The target is a LarC family nickel insertion protein from Bacillota, and the sequence shown may be one domain of it.

Target sequence: MDLYFEMYSGIAGDMTIGALLDLGASQEKLIEAIDSLGIDGYKLVFDRALKSGIDAYNFDVILESENHDENHSNIHEDHNHNHDHNHEHNHEHSHDHHHHHDHNHNHDHDHHSHSHVHRNISDIEKIIKGSDVLSEKVKKDALGIFDIIAEAESKAHGVDKSEVHFHEVGAIDSIIDIVGVTVLLEDLGVENIYFSKLFEGCGMQKCAHGYMPIPVPAVANILKDSNISLNIIDDYGEHVTPTGAAIVKYFSTGENIKEFAIKKIGLGAGNKDFEKSTNVLRVMEIENPKKKA

Starting binder sequence: RRRRRFSSSFEYESPSGTTRRMDASYDRDRDRLSLRITGSTYENRYEFDGFDLDDDDDRDAVFRFIVRYLRRYQPRIVLDAFLRFVRRVAR

Backbone model:
């Protein structure tokens, strides 16, 4: 199977997982693979909303707070279903805004990230290699993607690659996204991946040390000296994450494809609301005429 | 249309031996049908917004989704239960 990634609204790990699931990759294999990593404190959320047709697939990782705050349950604005009337669920408060990770509309979660574990590349290697479920190919590809990110973060922070810690975005969700993408690509039997131009938003993003431009330094370092064409669009906010950029770099062969037949389409929704773009990744199963010759 | 909200739920065992919960609901005032599958480390949410289950075309679209899409992700016990729920609401 060959894929074409259409990145007109950028790319992130969760968008990629959503798009691959919408193409027909096994949700059960994803759940089993992530469970085999022996990590705790997460819940995978698979959202599908339909209106006059099938909308994009949304995948998200929700991290449990180690200090268990009471308002962690408002997972986004579309929050928990109306529980059964019999739930005797007393929220005692009408609106919890709060601990959404990243898919909350415009709320920064108020969560207090106490000293949760920050993993370096060696810790991540142990987690991935320790799985009895992941194939050797999945392990190799997942570690290759992490190596790209670690190299880019090393340059951005001026530290050796072995000392890089994945703490800004939570190492658990990065592990889940990267392992998940590689598992689902294997499940679909993907051989070749072709990419459109990569579109990124504009502006500044506040961080712990002030602000940083978009694309963020890690993304710029990932794309440096690559064949990946970058286009800045007039839409404020980060559209390309380090994980998304690393996936593109790892699987890109530099081949451009201009002629293909479309066989299936999968749509993965991102969690951010942008002013101008829909924040959707389109992935297509394609048939390449040259491959059949 | 005196009954405006419907719900049904049950627990079942996955092929791997883990407990899962199915929750189905319909809000007739909002034309919203929902299916939620919950496990220990994951949750599936399927929302059908703007679907009037008294309308034959809308109901047929839901059945097509179940047959063509949902069966790729959910076991037969969930599909059968959700089909029965949709038919019950439409009566």
């Amino acid at each position: 199977m060959d894929l074409y990634f259409e990145m007109y609204s950028g790319i992130a790990g969760d968008m990629t997982i959503g798009a691959l699931l919408d193409l027909g990759a096994s949700q059960e294999k994803l759940i089993e693979a992530i469970d085999s990593l022996g990590i705790d404190g997460y819940k995978l959320v698979f959202d599908r909303a339909l209106k006059s047709g099938i909308d994009a697939y949304n995948f998200d990782v929700i991290l449990e707070s180690e200090n268990h705050d009471e308002n962690h349950s408002n997972i986004h604005e579309d929050h928990n279903h109306n529980h059964d009337h019999n739930h005797e669920h007393n929220h005692e408060h009408s609106h919890d805004h709060h601990h959404h990770h990243d898919h909350n509309h415009n709320h920064d979660h108020d969560h207090h990230s106490h000293s949760h574990v920050h993993r370096n590349i060696s810790d991540i290697e142990k987690i991935i290699k320790g799985s009895d479920v992941l194939s050797e190919k999945v392990k190799k590809d997942a570690l290759g993607i992490f190596d790209i990110i670690a190299e880019a973060e090393s340059k951005a922070h001026g530290v050796d690659k072995s000392e890089v810690h994945f703490h800004e975005v939570g190492a658990i969700d990065s592990i889940i996204d990267i392992v998940g993408v590689t598992v689902l690509l294997e499940d679909l039997g993907v051989e070749n991946i072709y990419f459109s131009k990569l579109f990124e938003g504009c502006g500044m993003q506040k961080c712990a040390h002030g602000y940083m431009p978009i694309p963020v330094p890690a993304v710029a370092n990932i794309l440096k000296d690559s064949n990946i064409s970058l286009n800045i669009i007039d839409d404020y906010g980060e559209h390309v994450t380090p994980t998304g950029a690393a996936i593109v770099k790892y699987f890109s062969t530099g081949e451009n494809i201009k002629e293909f037949a479309i066989k299936k389409i999968g749509l993965g929704a991102g969690n951010k609301d942008f002013e101008k773009s829909t924040n959707v990744l389109r992935v297509m199963e394609i048939e390449n005429p040259k491959k059949k010759a | 249309r005196r009954r405006r909200r419907f719900s049904s739920s049950f627990e079942y065992e996955s092929p791997s031996g883990t407990t899962r919960r199915m929750d189905a609901s319909y809000d007739r005032d909002r034309d919203r049908l929902s299916l939620r599958i919950t496990g220990s480390t994951y949750e599936n949410r399927y929302e059908f917004d703007g679907f009037d289950l008294d309308d034959d075309d809308d109901r047929d679209a839901v059945f097509r989704f179940i047959v063509r899409y949902l069966r790729r992700y959910q076991p037969r016990i969930v599909l059968d239960a959700f089909l029965r729920f949709v038919r019950r609401v439409a009566r």

The structures are computed, and every effect on binding described here is a reasonable guess from structure prediction, not something measured at the bench.

## Step 1: F51D

The first mutation swaps an aromatic side chain for an acidic one in the loop that follows the binder's strand 4. In the starting design, F51 rests against the target's L50.

The variant scores level with the starting design, which remains the incumbent. D51 makes no lasting contact with the target, and the predicted pose shifts. Binder residues R45 and E47 lose some backbone pairing with the target's R48 and L50, while binder R72 gains a hydrogen bond to the backbone of target D22 and binder Y73 meets target Y57. F51's contact is probably peripheral, since losing it carries no visible penalty.

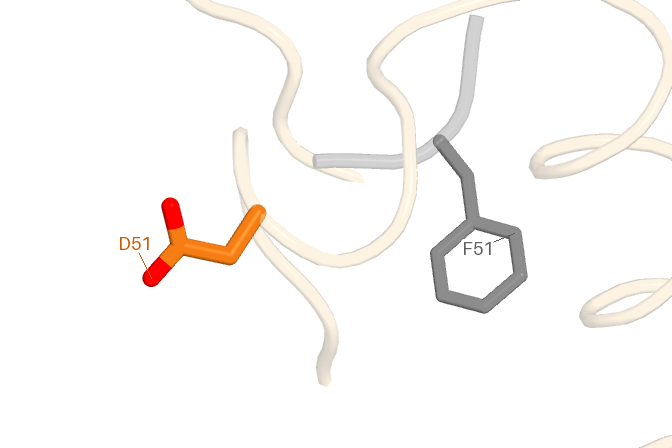
F51D in close-up, with the old binder laid onto the new pose, the old side chain in gray and the new one in orange; no target residue, which would be blue, is close enough to be drawn. Dashes in these pictures mark polar contacts in a single prediction; some don't hold up in repeat predictions, and the text doesn't count them.

## Step 2: Y42D

This mutation is in strand 4, the binder strand that runs alongside the target's Y42–R48 stretch. The binder's own Y42 sits against target residues I31, L44 and F46, a largely greasy patch.

Y42D scores far below the incumbent and is expected to hurt binding badly. The model no longer settles on a reliable placement for the binder, so no new contacts can be read. A likely reason is polarity: a charged carboxylate is a poor partner for isoleucine, leucine and phenylalanine.

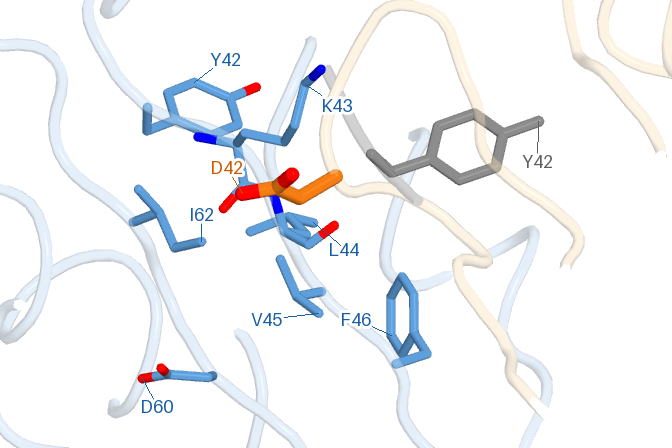
Y42D in close-up, with the variant laid onto the earlier design's pose, beside target residues Y42, K43, L44, V45, F46, D60 and I62.

## Step 3: T18R

T18 lies in the binder's strand 2 and has no lasting contact with the target. The mutation replaces this small polar residue with a long, positively charged one.

The result is a tie, and the incumbent stays. R18 does form a salt bridge with the target's D35, as opposite charges would suggest. The new pairing still brings no predicted gain, so an added salt bridge is not automatically an advantage here.

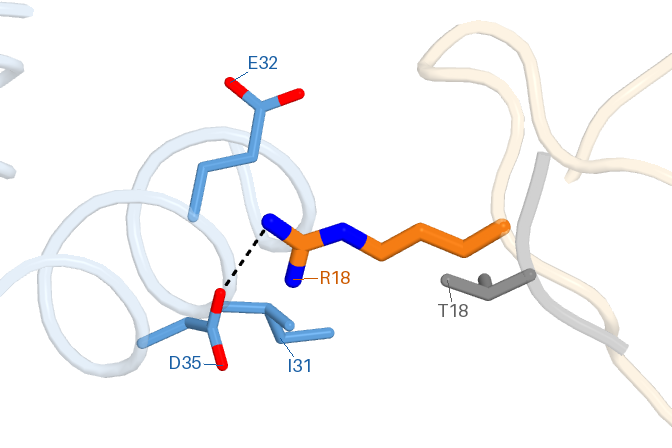
T18R in close-up, with target residues I31, E32 and D35.

## Step 4: Q74A

Q74 belongs to the loop after the binder's helix 1, next to residues that do touch the target, though it has no lasting contact itself. Alanine removes most of its side chain.

Predicted binding is essentially unchanged, and the incumbent is kept. A74 touches nothing on the target either, and no other contact changes. The simplest inference is that this side chain contributes little to the interface.

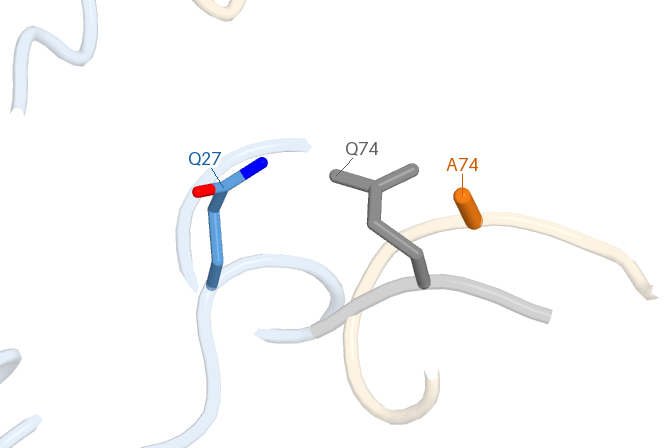
Q74A in close-up, with target residue Q27.

## Step 5: R21S

R21 is in strand 2, beside R20, but unlike R20 it has no lasting contact with the target. The mutation trades its positive charge for a small, neutral side chain.

This one also scores about even with the incumbent, which is retained. S21 makes no contact of its own. Elsewhere, binder R72 picks up a hydrogen bond to the backbone of target D22, and binder Y73 touches target Y57. The charge at position 21 seems dispensable.

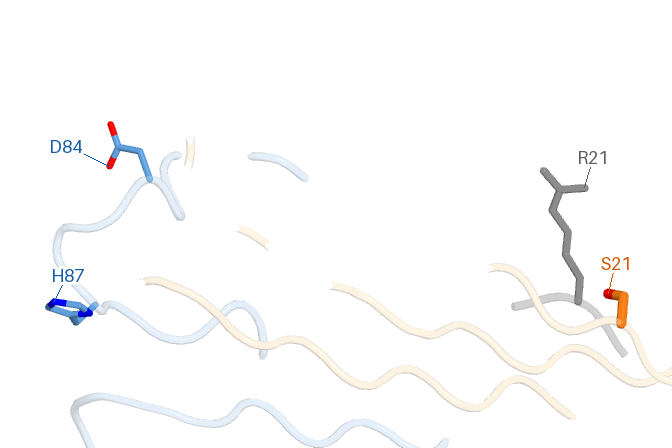
R21S in close-up, with target residues D84 and H87.

## Step 6: Y42M

The binder's Y42 comes up again, still lying against target I31, L44 and F46. This time the replacement is methionine, which is uncharged and nonpolar but lacks the aromatic ring.

Y42M scores above the incumbent and is expected to help, so it is carried forward. M42 keeps its contact with I31, though those with L44 and F46 are no longer recorded. Binder P15 now touches target E28 and binder Y73 reaches target Y57, while binder R45 loses V45. Methionine's nonpolar character probably suits this patch, and the aromatic ring is evidently not required.

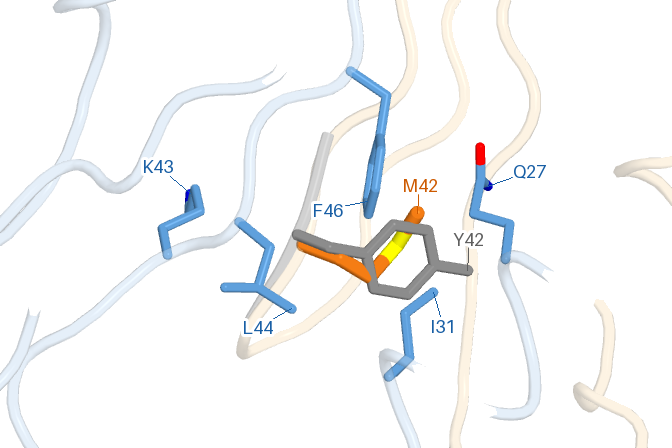
Y42M in close-up, with target residues Q27, I31, K43, L44 and F46.

## Step 7: F51W

Position 51 is tested again, now in the design carrying Y42M. Here the binder's F51 touches the target's K51, and the mutation exchanges it for a larger aromatic.

The variant scores the same as the incumbent, within the resolution of the prediction, and is not adopted. W51 holds no lasting contact, and binder R45 loses its backbone pairing with target R48. Extra aromatic surface apparently finds nothing useful to cover at this edge.

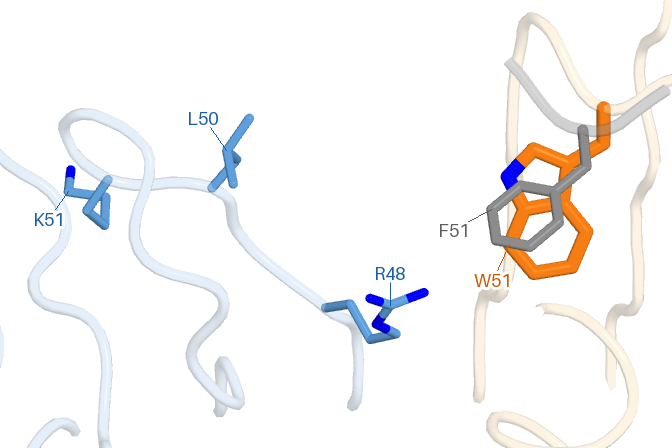
F51W in close-up, with target residues R48, L50 and K51.

## Step 8: E43V

E43 is in strand 4, where its backbone hydrogen-bonds with the target's L44 and F46. Its side chain has no recorded contact. Valine replaces the acid with a small, nonpolar group.

There is no meaningful change in score, and the incumbent stands. The backbone pairing survives intact, and V43 adds contacts with target K43 and V45. The backbone probably does most of the work at this position, which would explain why such different side chains are tolerated.

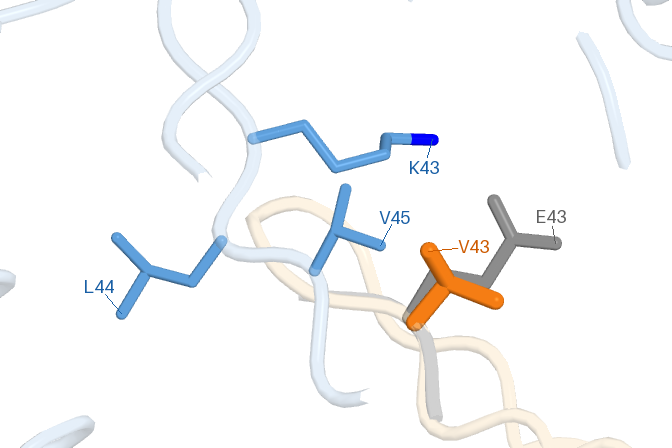
E43V in close-up, with the old binder laid onto the new pose, beside target residues K43, L44 and V45.

## Step 9: Y69F

Y69 sits on helix 1 of the binder. It hydrogen-bonds to the target's R48 and lies against both R48 and Y57. Phenylalanine keeps the ring and removes only the hydroxyl.

The two designs are predicted to bind about equally, so the incumbent does not change. F69 still touches R48 but loses Y57. Binder N44 gains a hydrogen bond to target Y57, and binder R45 touches V45 again. The hydroxyl appears expendable in this setting.

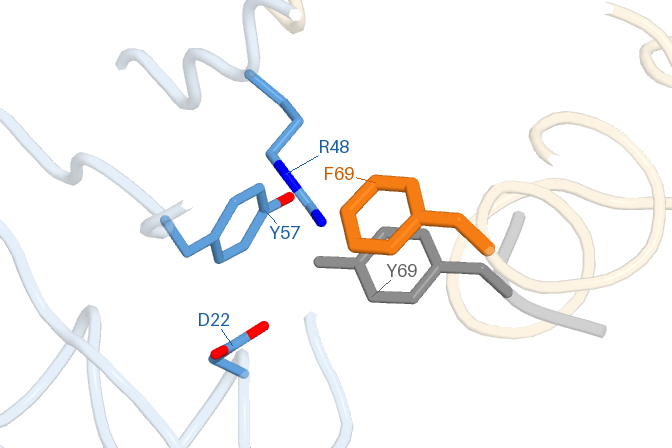
Y69F in close-up, with target residues D22, R48 and Y57.

## Step 10: E47W

E47, also in strand 4, pairs through its backbone with target R48 and L50 and touches A49. The mutation puts a large aromatic where there was an acid.

The score hardly moves, and the incumbent remains. W47 keeps every one of the old contacts and adds none. As at position 43, the contribution seems to come mainly from the backbone, so the choice of side chain matters little.

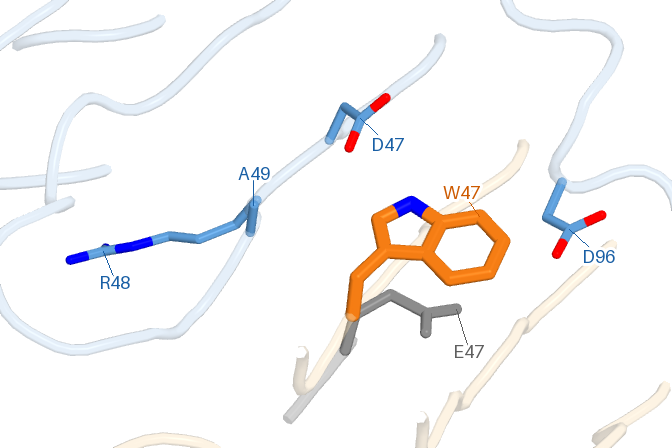
E47W in close-up, with target residues D47, R48, A49 and D96.

## Step 11: R20Y

R20, in strand 2, forms a salt bridge with the target's E28. Tyrosine is sizeable too, but it carries no positive charge.

R20Y scores far below the incumbent and is expected to hurt severely. The predicted placement of the binder becomes unreliable, so Y20's contacts cannot be described. The loss of the charge that answers E28 is the most plausible cause.

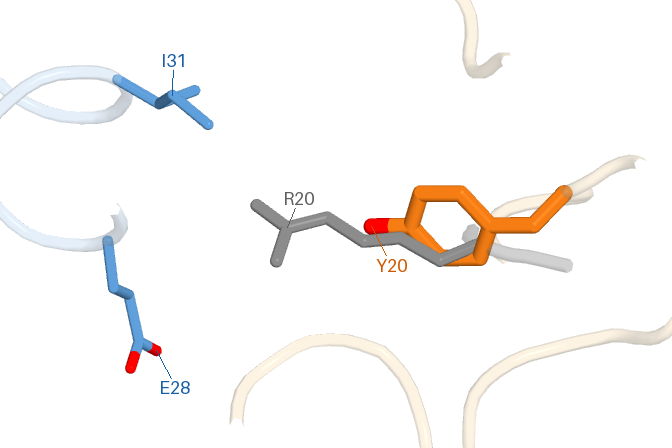
R20Y in close-up, with target residues E28 and I31.

## Step 12: Y73D

Y73 is in the loop after helix 1. Its side chain hydrogen-bonds to the backbone of target L21 and touches L21, Q27 and Y57. Aspartate is smaller and negatively charged.

The mutation is expected to help: it scores above the incumbent and takes its place. D73 gives up L21 and Y57 but forms a hydrogen bond with Q27. Nearby, binder Y69 hydrogen-bonds to target D55, and binder R72 touches G24 while coming close to the similarly charged R48. A compact polar side chain may simply suit polar Q27 better than a bulky ring does.

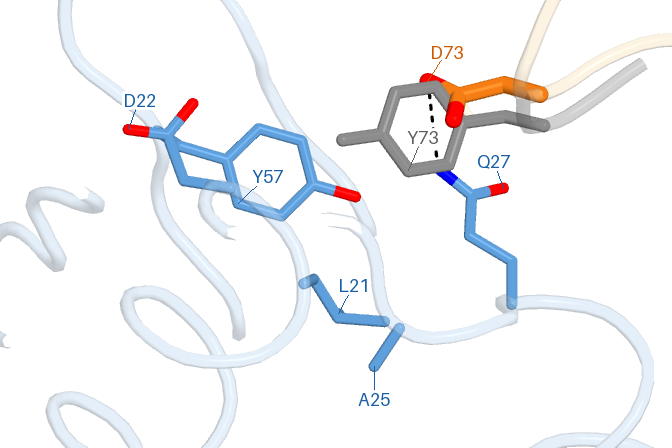
Y73D in close-up, with target residues L21, D22, A25, Q27 and Y57.

## Step 13: L70R

L70 is on helix 1 and has no lasting contact with the target. The mutation turns a nonpolar side chain into a long, positively charged one.

L70R scores above the incumbent and becomes the new one. R70 forms a salt bridge with target E28, the same residue that binder R20 engages. The pose shifts: binder S16 now touches E32 and Y69 touches Y57, while R45 and E47 lose backbone pairing with R48. The added charge opposite E28 is the likeliest source of the predicted gain, though the shift may contribute.

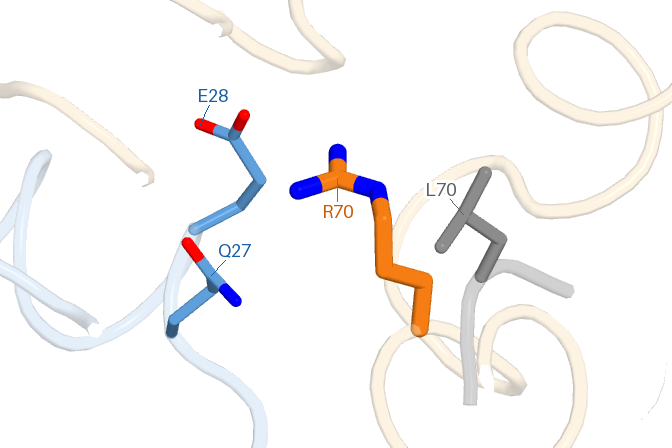
L70R in close-up, with the old binder laid onto the new pose, beside target residues Q27 and E28.

## Step 14: F48W

F48 lies in strand 4. It touched target L50 in the starting design but has no lasting contact in the incumbent. Tryptophan is a larger aromatic.

F48W scores below the incumbent and is expected to hurt, so it is dropped. W48 makes no lasting contact either, and the only recorded change is that binder R72 loses touch with target S26. The contacts do not really explain the drop.

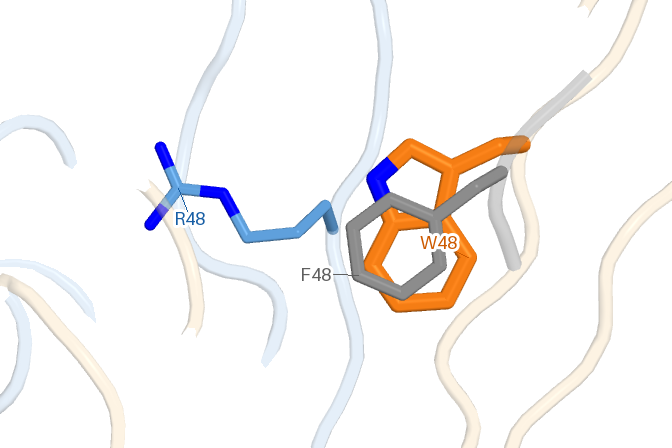
F48W in close-up, with target residue R48.

## Step 15: T18R

The strand 2 mutation from step 3 returns, now in a design that also carries Y42M, Y73D and L70R. T18 still touches nothing on the target.

This time T18R scores below the incumbent, which is kept. R18 again forms its salt bridge with target D35, but binder R72 loses its hydrogen bond to the backbone of G24, and binder R71 is no longer near K264. The new charge pair may not compensate for the disturbed loop.

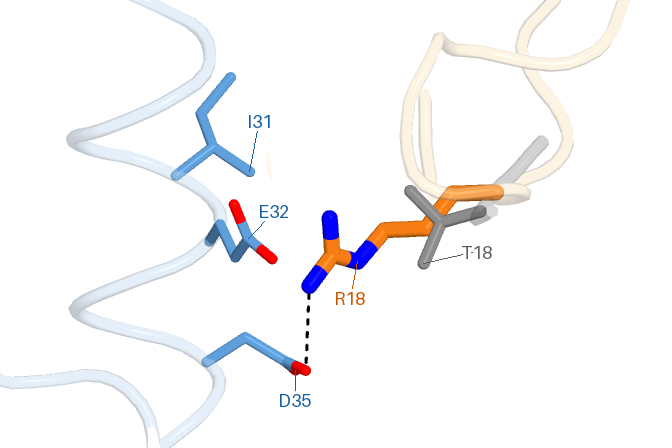
T18R in close-up in the later design, with target residues I31, E32 and D35.

## Step 16: N44S

N44, in strand 4, hydrogen-bonds to target Q27 and touches F46. Serine is also polar, but smaller.

N44S scores far below the incumbent and is expected to hurt strongly. S44 retains the hydrogen bond to Q27 but loses F46. The pose shifts as well: binder R72 and D73 both lose S26, D73 no longer rests against Q27, and R45 gains a salt bridge with D47. Serine is probably too short to fill asparagine's place.

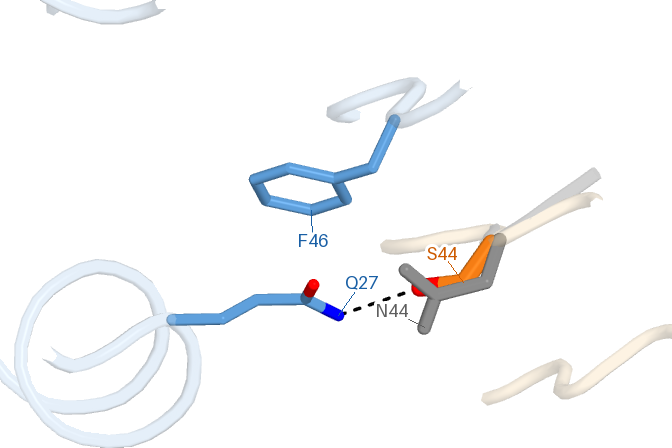
N44S in close-up, with target residues Q27 and F46.

## Step 17: Y69M

Helix 1's Y69 now touches target Y57. Methionine is nonpolar, like the phenylalanine tried in step 9, but has no aromatic ring.

Y69M scores below the incumbent and is not adopted. M69 has no lasting contact and the pose shifts. Binder R70 loses its salt bridge with E28 and S16 loses E32, while R45 gains a salt bridge with D47. Since phenylalanine was tolerated in an earlier design, an aromatic ring may be what this position needs.

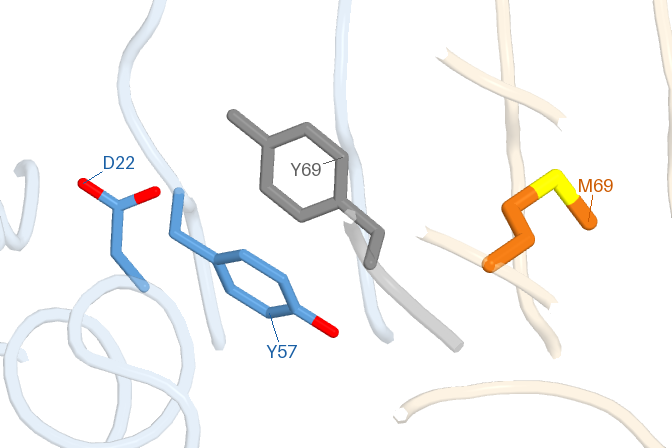
Y69M in close-up, with target residues D22 and Y57.

## The design that stands

The best design overall is the one from step 13, which combines Y42M, Y73D and L70R. It is predicted to bind far better than the starting design.

Final binder sequence: RRRRRFSSSFEYESPSGTTRRMDASYDRDRDRLSLRITGSTMENRYEFDGFDLDDDDDRDAVFRFIVRYRRRDQPRIVLDAFLRFVRRVAR

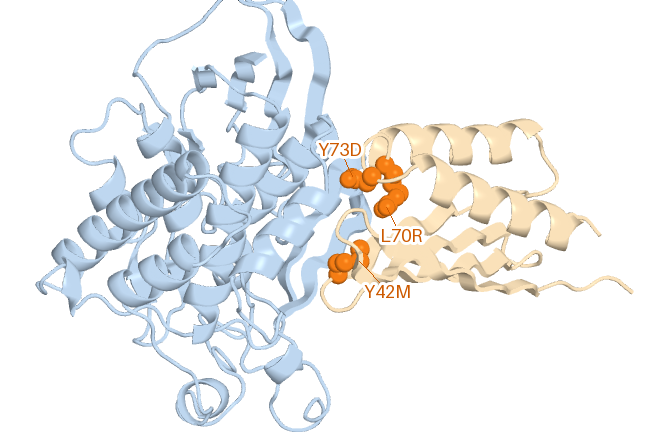
The whole final complex, with the target in pale blue, the binder in pale orange and the side chains that differ from the start as orange spheres.

## What this target wants from a binder

The predictions favor a binder that answers the target's E28 with positive charge. R20 and R70 both pair with it in the final model; replacing R20 with tyrosine is severely damaging, and introducing R70 helps. Charge is not useful everywhere, however. An arginine at position 18 reaches D35 both times, yet is neutral at first and harmful later.

Strand 4 should keep its backbone pairing along the target's L44–F46 stretch. Within it, position 42 wants an uncharged side chain against I31, with methionine preferred to tyrosine and aspartate to be avoided. Position 44 favors asparagine, which reaches both Q27 and F46, over the shorter serine. Positions 43 and 47 accept very different side chains, so they offer freedom for other design needs. Position 48 is less forgiving of tryptophan, for reasons the contacts leave open.

On helix 1, an aromatic at position 69 looks advisable: tyrosine and phenylalanine score alike, while methionine falls behind, albeit in a different background. In the loop that follows, a small acidic residue at 73 is preferred to tyrosine, and in the final model it hydrogen-bonds with S26 and with the backbone of Q27 and E28. Positions 21, 51 and 74 appear to matter little, so effort is better spent elsewhere.